Sixteen candidates are not announced here

An arginine sits in a loop just beyond the first helix of the target, a Fis family transcriptional regulator from Burkholderiaceae, where two loops of a nanobody met it. The target sequence may represent just one domain of the protein.

Target: MNLQLAGAWLEREHVGFSDIQRFATQCRDGARSAGRESAALVLLGGRAAAFSERYEGVAVSTDVVDEFLADLRKETQVLLDASKSGDDSFLSALNAFATRIAPDLV

Starting nanobody: EVQLVESGGGQVETGGSLRLSCQASGSISSDAIMAWFRQRPGKEREFVATIIVVKGKTTYGSSVKGRFTISRDNAKSTVYLQMNSLKPEDTAVYYCYALDSDGESWGQGTQVTVSS

Here is the predicted structure of the unmutated complex.
Amino acid sequence: MNLQLAGAWLEREHVGFSDIQRFATQCRDGARSAGRESAALVLLGGRAAAFSERYEGVAVSTDVVDEFLADLRKETQVLLDASKSGDDSFLSALNAFATRIAPDLV
Amino acid sequence: EVQLVESGGGQVETGGSLRLSCQASGSISSDAIMAWFRQRPGKEREFVATIIVVKGKTTYGSSVKGRFTISRDNAKSTVYLQMNSLKPEDTAVYYCYALDSDGESWGQGTQVTVSS
């Protein structure tokens, strides 16, 4: 998995709560060989893992899950666009994302 | 388990065309992502094209956009890569790739050689 495929993964139909941990695992695994995109995949995977762990064994509304997935899709697209704009833009987007999600990570 | 088999590779002159096929054996999810990657001699494997199978949405690597087209046969578990206006730098082993919630699968690869 690379950053482009992570975005495509999230745009599939019928992506729900049970798929979020699988996304986190696949991002973590893909990051091992993703080169300059490795940090982005680690951060996306970490964000998804933290959400999945927070709601493990807890009833969660479809609205909460849908809102999280919408945010994750947007965050992934921001990173992908920045990656195409050059290394300085990509580093800036990575740091902004990491700073925003740091309180939520375990 | 899904097995992916590529075909259609070969040798072609600069400016020529080839069509690659990838057939999935076994059950593949209707919401799977299919993609093509390539590995040029001495280079890392790189993204070529992807299709979200159920939505038909396609995305391309910048080096192939406008020249390559990924498509799917809905009645068959088959994905195609139409390669037009081929250049010597397109010489690579082309790999089919499938991704869903259960994991990823890779084909064995097919050689494409573009002569000048």
């Amino acid at each position: 998995m690379n950053l482009q495929l992570a975005g495509a993964w999230l745009e599939r139909e019928h992506v729900g709560f049970s798929d979020i941990q699988r996304f986190a695992t696949q991002c973590r695994d893909g990051a091992r060989s993703a080169g300059r995109e490795s940090a982005a995949l680690v951060l996306l995977g970490g964000r998804a893992a933290a959400f999945s762990e927070r709601y493990e064994g807890v009833a969660v509304s479809t609205d909460v899950v849908d809102e999280f997935l919408a945010d994750l899709r947007k965050e992934t697209q921001v990173l992908l666009d920045a990656s195409k704009s050059g290394d300085d833009s990509f580093l800036s987007a990575l740091n902004a994302f990491a700073t925003r999600i740091a309180p939520d990570l375990v | 388990e899904v097995q992916l088999v590529e075909s259609g590779g070969g040798q072609v002159e600069t400016g020529g065309s080839l069509r690659l096929s990838c057939q999935a054996s076994g059950s593949i999810s209707s919401d799977a992502i299919m993609a093509w990657f390539r590995q040029r001699p001495g280079k890392e494997r790189e993204f070529v094209a992807t299709i979200i199978v159920v939505k038909g949405k396609t995305t391309y690597g910048s080096s192939v956009k406008g020249r390559f087209t990924i498509s799917r046969d809905n009645a068959k578990s088959t994905v195609y890569l139409q390669m037009n206006s081929l250049k010597p730098e397109d010489t690579a082993v082309y790999y089919c790739y499938a991704l869903d919630s259960d994991g990823e699968s890779w084909g064995q690869g097919t050689q494409v050689t573009v002569s000048s």

Residues are numbered sequentially along each chain, not by an antibody scheme. All structures and changes in binding described here were computed, and none was measured.

That arginine, the target's Arg12, initially formed a salt bridge with the binder's Asp31 in CDR1 and a hydrogen bond with Ser101 in CDR3. CDR2 lay against the target's Ala8, Glu11 and Glu13, while CDR3 also reached Met1, Leu5, Trp9, Asp19, Arg22 and Gln26. Each candidate carried one binder mutation and was compared with the best design so far, initially the starting nanobody.

D100E, in CDR3, was predicted to impair binding severely. Asp100 had hydrogen-bonded through its backbone to the target's Gln26, and the glutamate version could not be placed reliably on the target. Since the charge was unchanged, the extra side-chain carbon may have disturbed the loop.

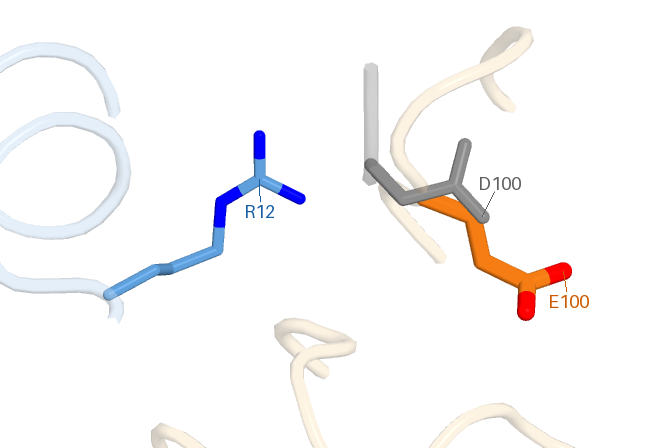
D100E near the target's Arg12, with the old side chain in gray, the new one in orange and target residues in blue. In every panel, a dashed line is a polar contact in that particular model; a bond that most other predictions lack is treated as absent in the text.

With I33F, in CDR1, the modelled interaction became much weaker. Ile33 had nestled against the target's Ala8, Trp9 and Arg12, whereas no dependable binding arrangement emerged with phenylalanine. The ring was probably too bulky for that space.

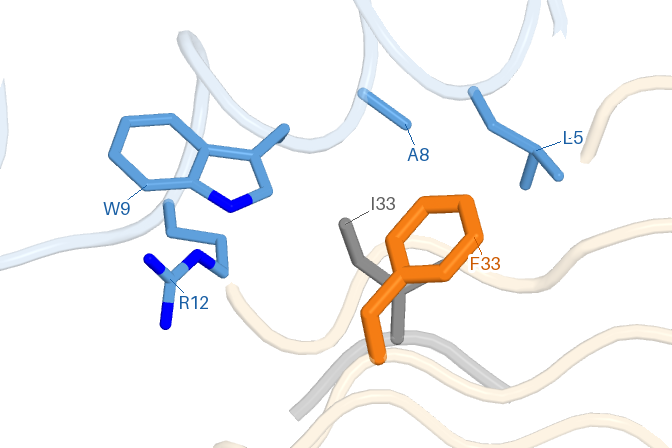
I33F laid onto the earlier design's pose, with the target's Leu5, Ala8, Trp9 and Arg12.

D31N, also in CDR1, was predicted to improve binding. Asparagine gave up the salt bridge but still rested against the target's Arg12, hydrogen-bonded to it through the binder's backbone, and added a hydrogen bond to the backbone of Glu13. An amide can donate hydrogen bonds where a carboxylate cannot, which may have outweighed the lost charge. In the framework, Phe37 gained contact with the target's Asn2 and Thr59 left Gln4. The mutation was carried forward.

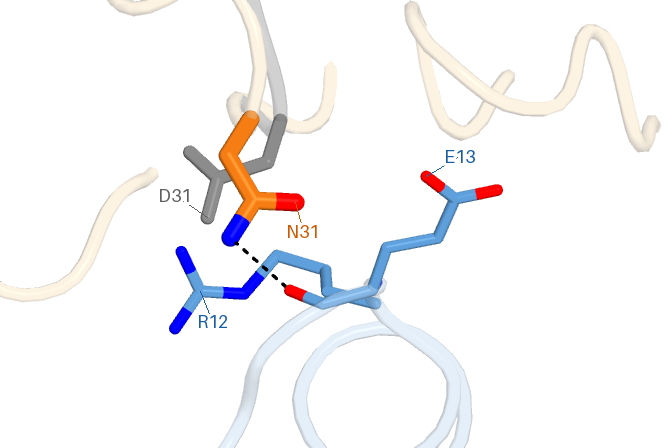
D31N beside the target's Arg12 and Glu13.

Y97V, at the base of CDR3, made the modelled interaction stronger. Tyrosine had pressed against the target's Leu5, which valine only grazed. However, the binder's Leu99 now reached Leu5 and Ser101 reached Arg22, although Ile52 lost touch with Ala8. Removing the ring may have let CDR3 settle more closely. The best design so far became D31N+Y97V.

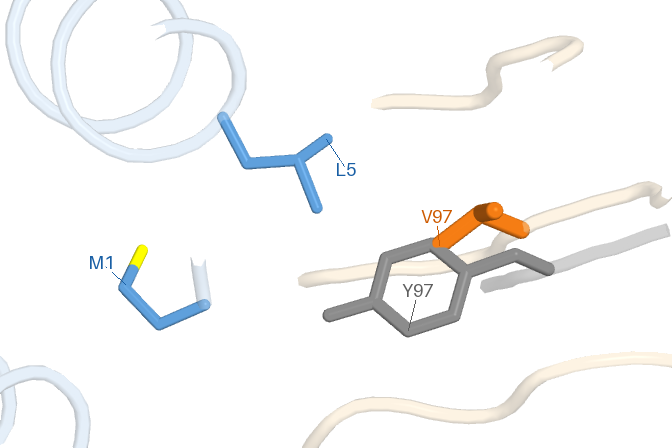
Y97V with the target's Met1 and Leu5.

The modelled interaction weakened with S101D in CDR3. Serine had hydrogen-bonded to the target's Arg12 and Asp19 while lying against Arg22. Aspartate formed a salt bridge with Arg12 and a backbone hydrogen bond to Gln26, but put a negative charge beside Asp19. That repulsion, in place of a hydrogen bond, plausibly cost more than the new contacts returned.

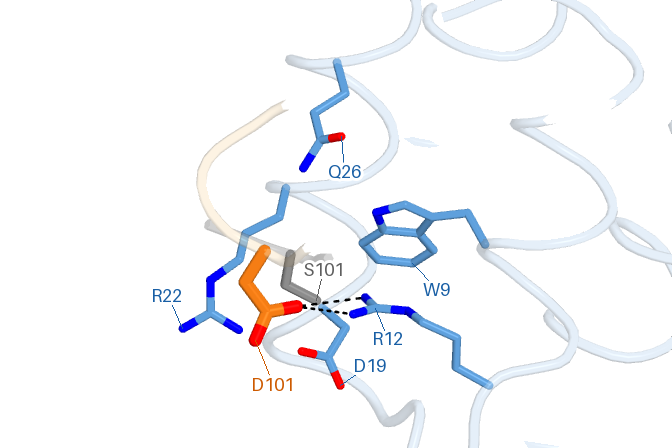
S101D among the target's Trp9, Arg12, Asp19, Arg22 and Gln26.

D100E was then tried on D31N+Y97V, and the modelled interaction was far weaker. Glutamate merely brushed the target's Trp9 and Gln26, and the backbone hydrogen bond to Gln26 passed to the binder's Ser101. Arg12 lost its hydrogen bonds with Asn31 and Ser101, and its contact with Ile52. A slightly longer side chain seemed to have unsettled all three binding loops.

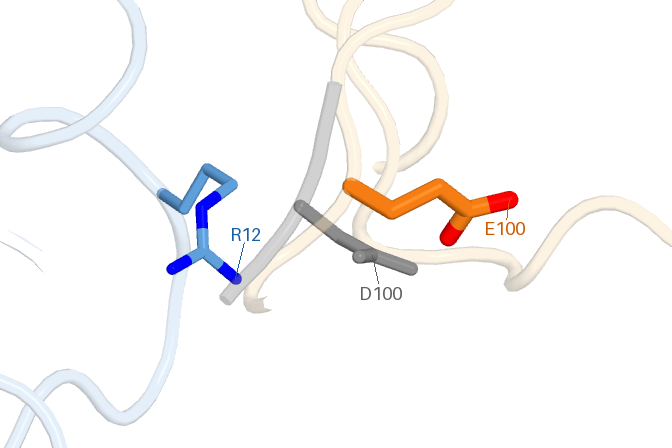
D100E near the target's Arg12.

V97A left predicted binding essentially unchanged. Valine's light touch on the target's Leu5 gave way to no lasting contact, suggesting that this CDR3 position contributed little directly once the ring was gone. Valine stayed.

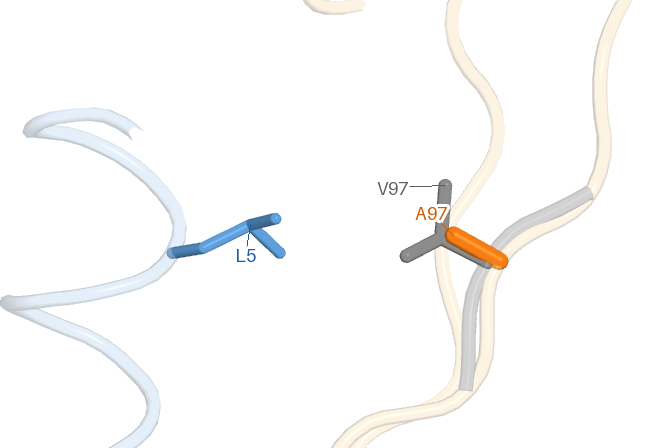
V97A beside the target's Leu5.

For D100Q, the prediction was a large loss of binding. Glutamine lacked the backbone hydrogen bond to the target's Gln26 and only skimmed that residue and Trp9. The binder's Ile33 left Trp9, and Asn31 exchanged its packing and backbone bond with Arg12 for a different hydrogen bond. As glutamate and glutamine differ in charge, their shared length was the likelier problem.

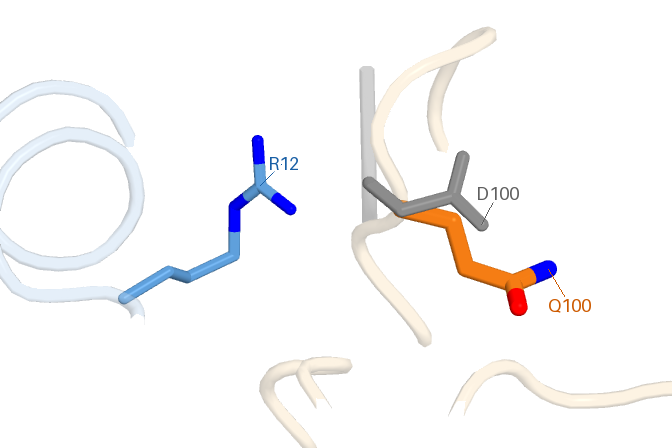
D100Q near the target's Arg12.

L99I, in CDR3, greatly weakened the modelled interaction. Leucine had spanned the target's Met1, Leu5 and Trp9, but isoleucine kept only Leu5. The binder's Ser101 also left Arg22, gaining a backbone hydrogen bond to Gln26. These side chains are isomers, so branching nearer the backbone probably gave a poorer fit to the hydrophobic patch.

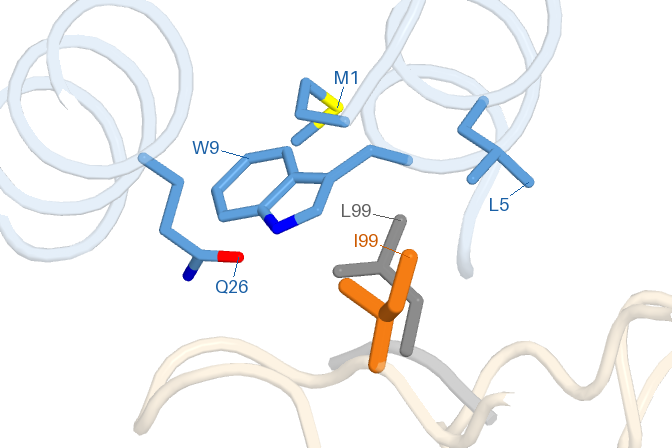
L99I with the target's Met1, Leu5, Trp9 and Gln26.

I33V was predicted to improve binding. Valine kept isoleucine's contacts with the target's Ala8 and Arg12 but no longer reached Trp9, which instead formed a hydrogen bond with the backbone of the binder's Asp100. Trimming a methyl group may have made room for that bond, consistent with the crowding suggested by phenylalanine. The best design so far became D31N+I33V+Y97V.

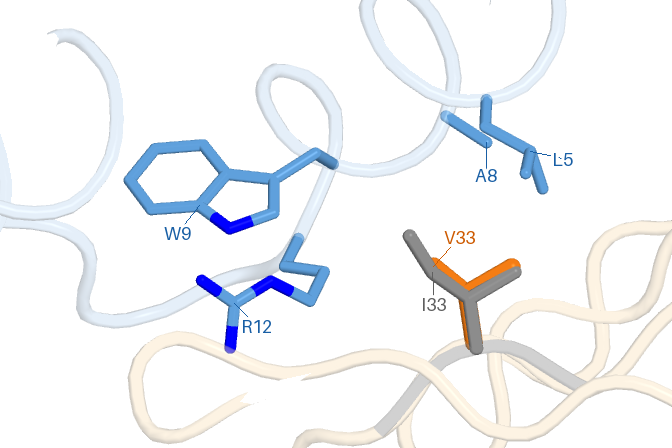
I33V with the target's Leu5, Ala8, Trp9 and Arg12.

Predicted binding fell sharply with L99F. Leucine's fit against the target's Met1, Leu5 and Trp9 gave way to a complex that could not be modelled with confidence. Taken with isoleucine, this suggested that the patch needed a particular shape as well as hydrophobicity.

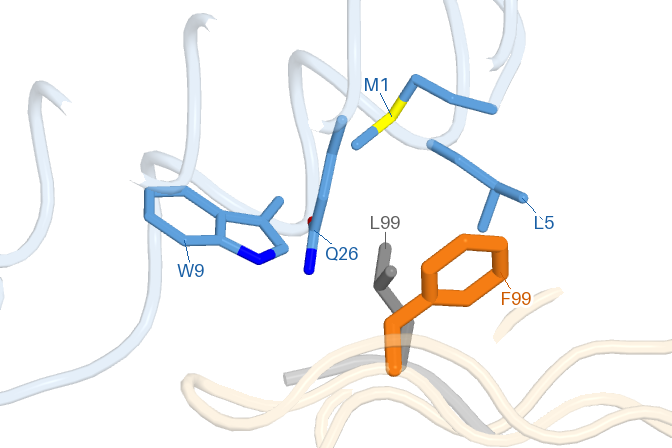
L99F with the target's Met1, Leu5, Trp9 and Gln26.

D102N, in CDR3, made no appreciable difference to the modelled interaction. The salt bridge with the target's Arg22 became a hydrogen bond, and the binder's Leu99 lost contact with Met1. A neutral polar partner apparently served this arginine about as well. Aspartate was retained.

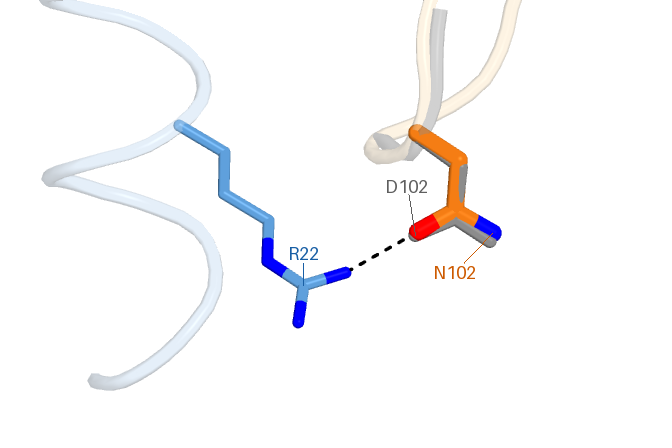
D102N beside the target's Arg22.

N31H was predicted to impair binding badly. Asparagine had engaged the target's Arg12 and the backbone of Glu13, while histidine held no stable contact. The binder's Ile52 also left Arg12, and Ser101 lost its hydrogen bonds to Arg12 and Asp19. The larger ring probably could not fit where the compact amide had.

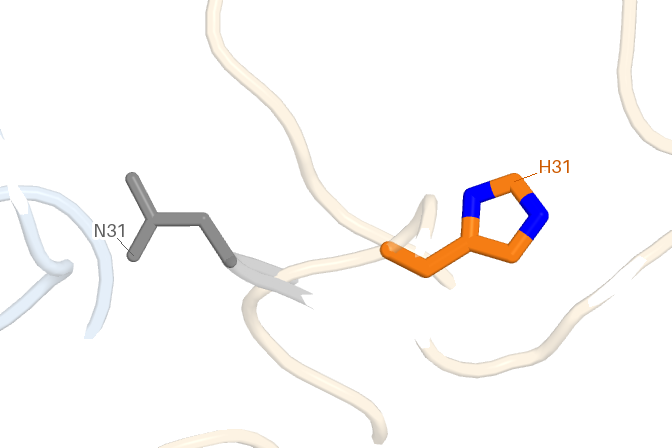
N31H with the old binder laid onto the new pose and no target residue close enough to be drawn.

With I52F, in CDR2, the modelled interaction held roughly steady. Phenylalanine kept isoleucine's contacts with the target's Glu11 and Arg12 and added Ala8, while the binder's Phe37 gained Gln4. Meanwhile, packing was lost between the binder's Asn31, Val54 and Leu99 and the target's Arg12, Glu13 and Met1, respectively. Gains and losses seemed to cancel, and isoleucine stayed.

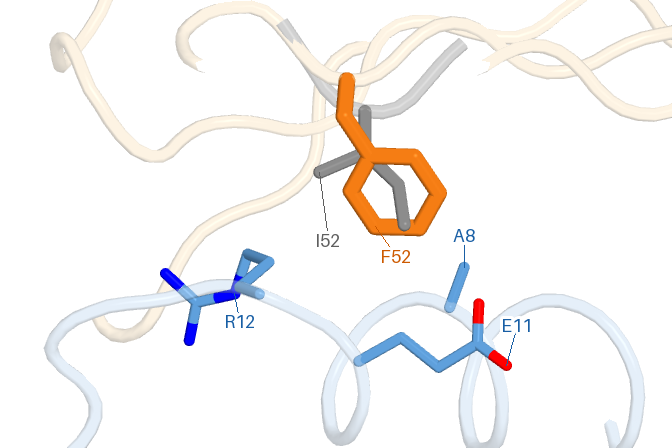
I52F with the target's Ala8, Glu11 and Arg12.

S101K made the modelled interaction weaker. Lysine gained a backbone hydrogen bond to the target's Gln26, but lost serine's bonds to Arg12 and Asp19 and brought a positive charge close to Arg22. The binder's Asn31 and Ile52 no longer packed against Arg12, nor Leu99 against Met1. With both charges present on the target here, either charge on the binder apparently met repulsion.

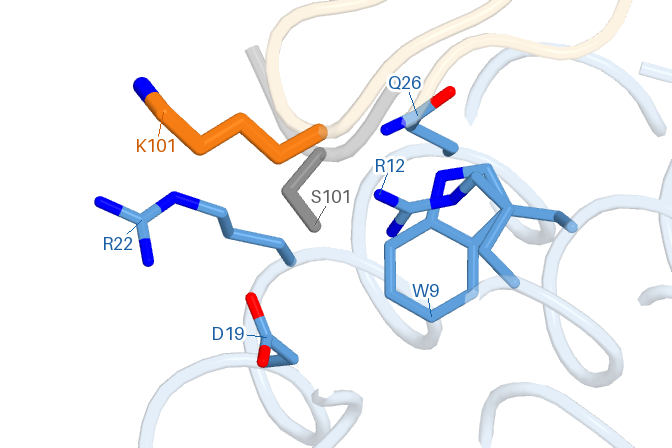
S101K among the target's Trp9, Arg12, Asp19, Arg22 and Gln26.

S101G was predicted to impair binding heavily. Glycine made only glancing contact with the target's Trp9, Arg12, Arg22 and Gln26, and serine's hydrogen bonds to Arg12 and Asp19 were gone. Avoiding charge was therefore not enough. The hydroxyl itself probably mattered, and glycine may also have loosened the loop.

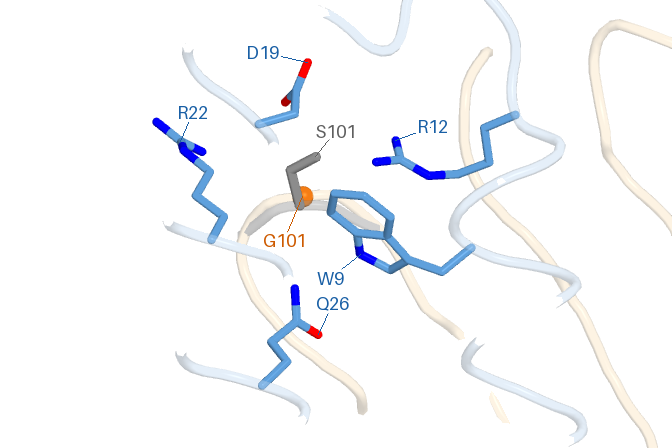
S101G among the target's Trp9, Arg12, Asp19, Arg22 and Gln26.

The best design overall was D31N+I33V+Y97V, with a confidently modelled interface and a predicted interaction far stronger than that of the starting nanobody.

Final nanobody: EVQLVESGGGQVETGGSLRLSCQASGSISSNAVMAWFRQRPGKEREFVATIIVVKGKTTYGSSVKGRFTISRDNAKSTVYLQMNSLKPEDTAVYYCVALDSDGESWGQGTQVTVSS

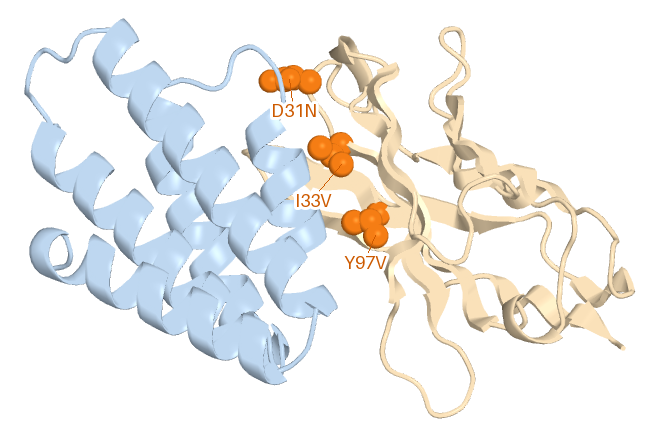
The whole final complex, with the target in pale blue, the binder in pale orange and the side chains that differ from the start as orange spheres.

For this target, the predictions favored compact side chains around its Arg12: a neutral amide at binder position 31, valine at 33, and serine at 101 to link Arg12 with Asp19. They favored leucine at 99 to cover the target's Met1, Leu5 and Trp9, and aspartate at 100, whose backbone bonded to Trp9 and Gln26. Position 97 did best with a small side chain, 52 accepted isoleucine or phenylalanine, and 102 could meet Arg22 with aspartate or asparagine. The binder's Phe37, Phe47, Val54, Lys55, Lys57 and Glu104 also made contacts, but were never varied. The predictions argued against rings at 31, 33, 97 and 99, isoleucine at 99, a longer side chain at 100, and either a charge or glycine at 101.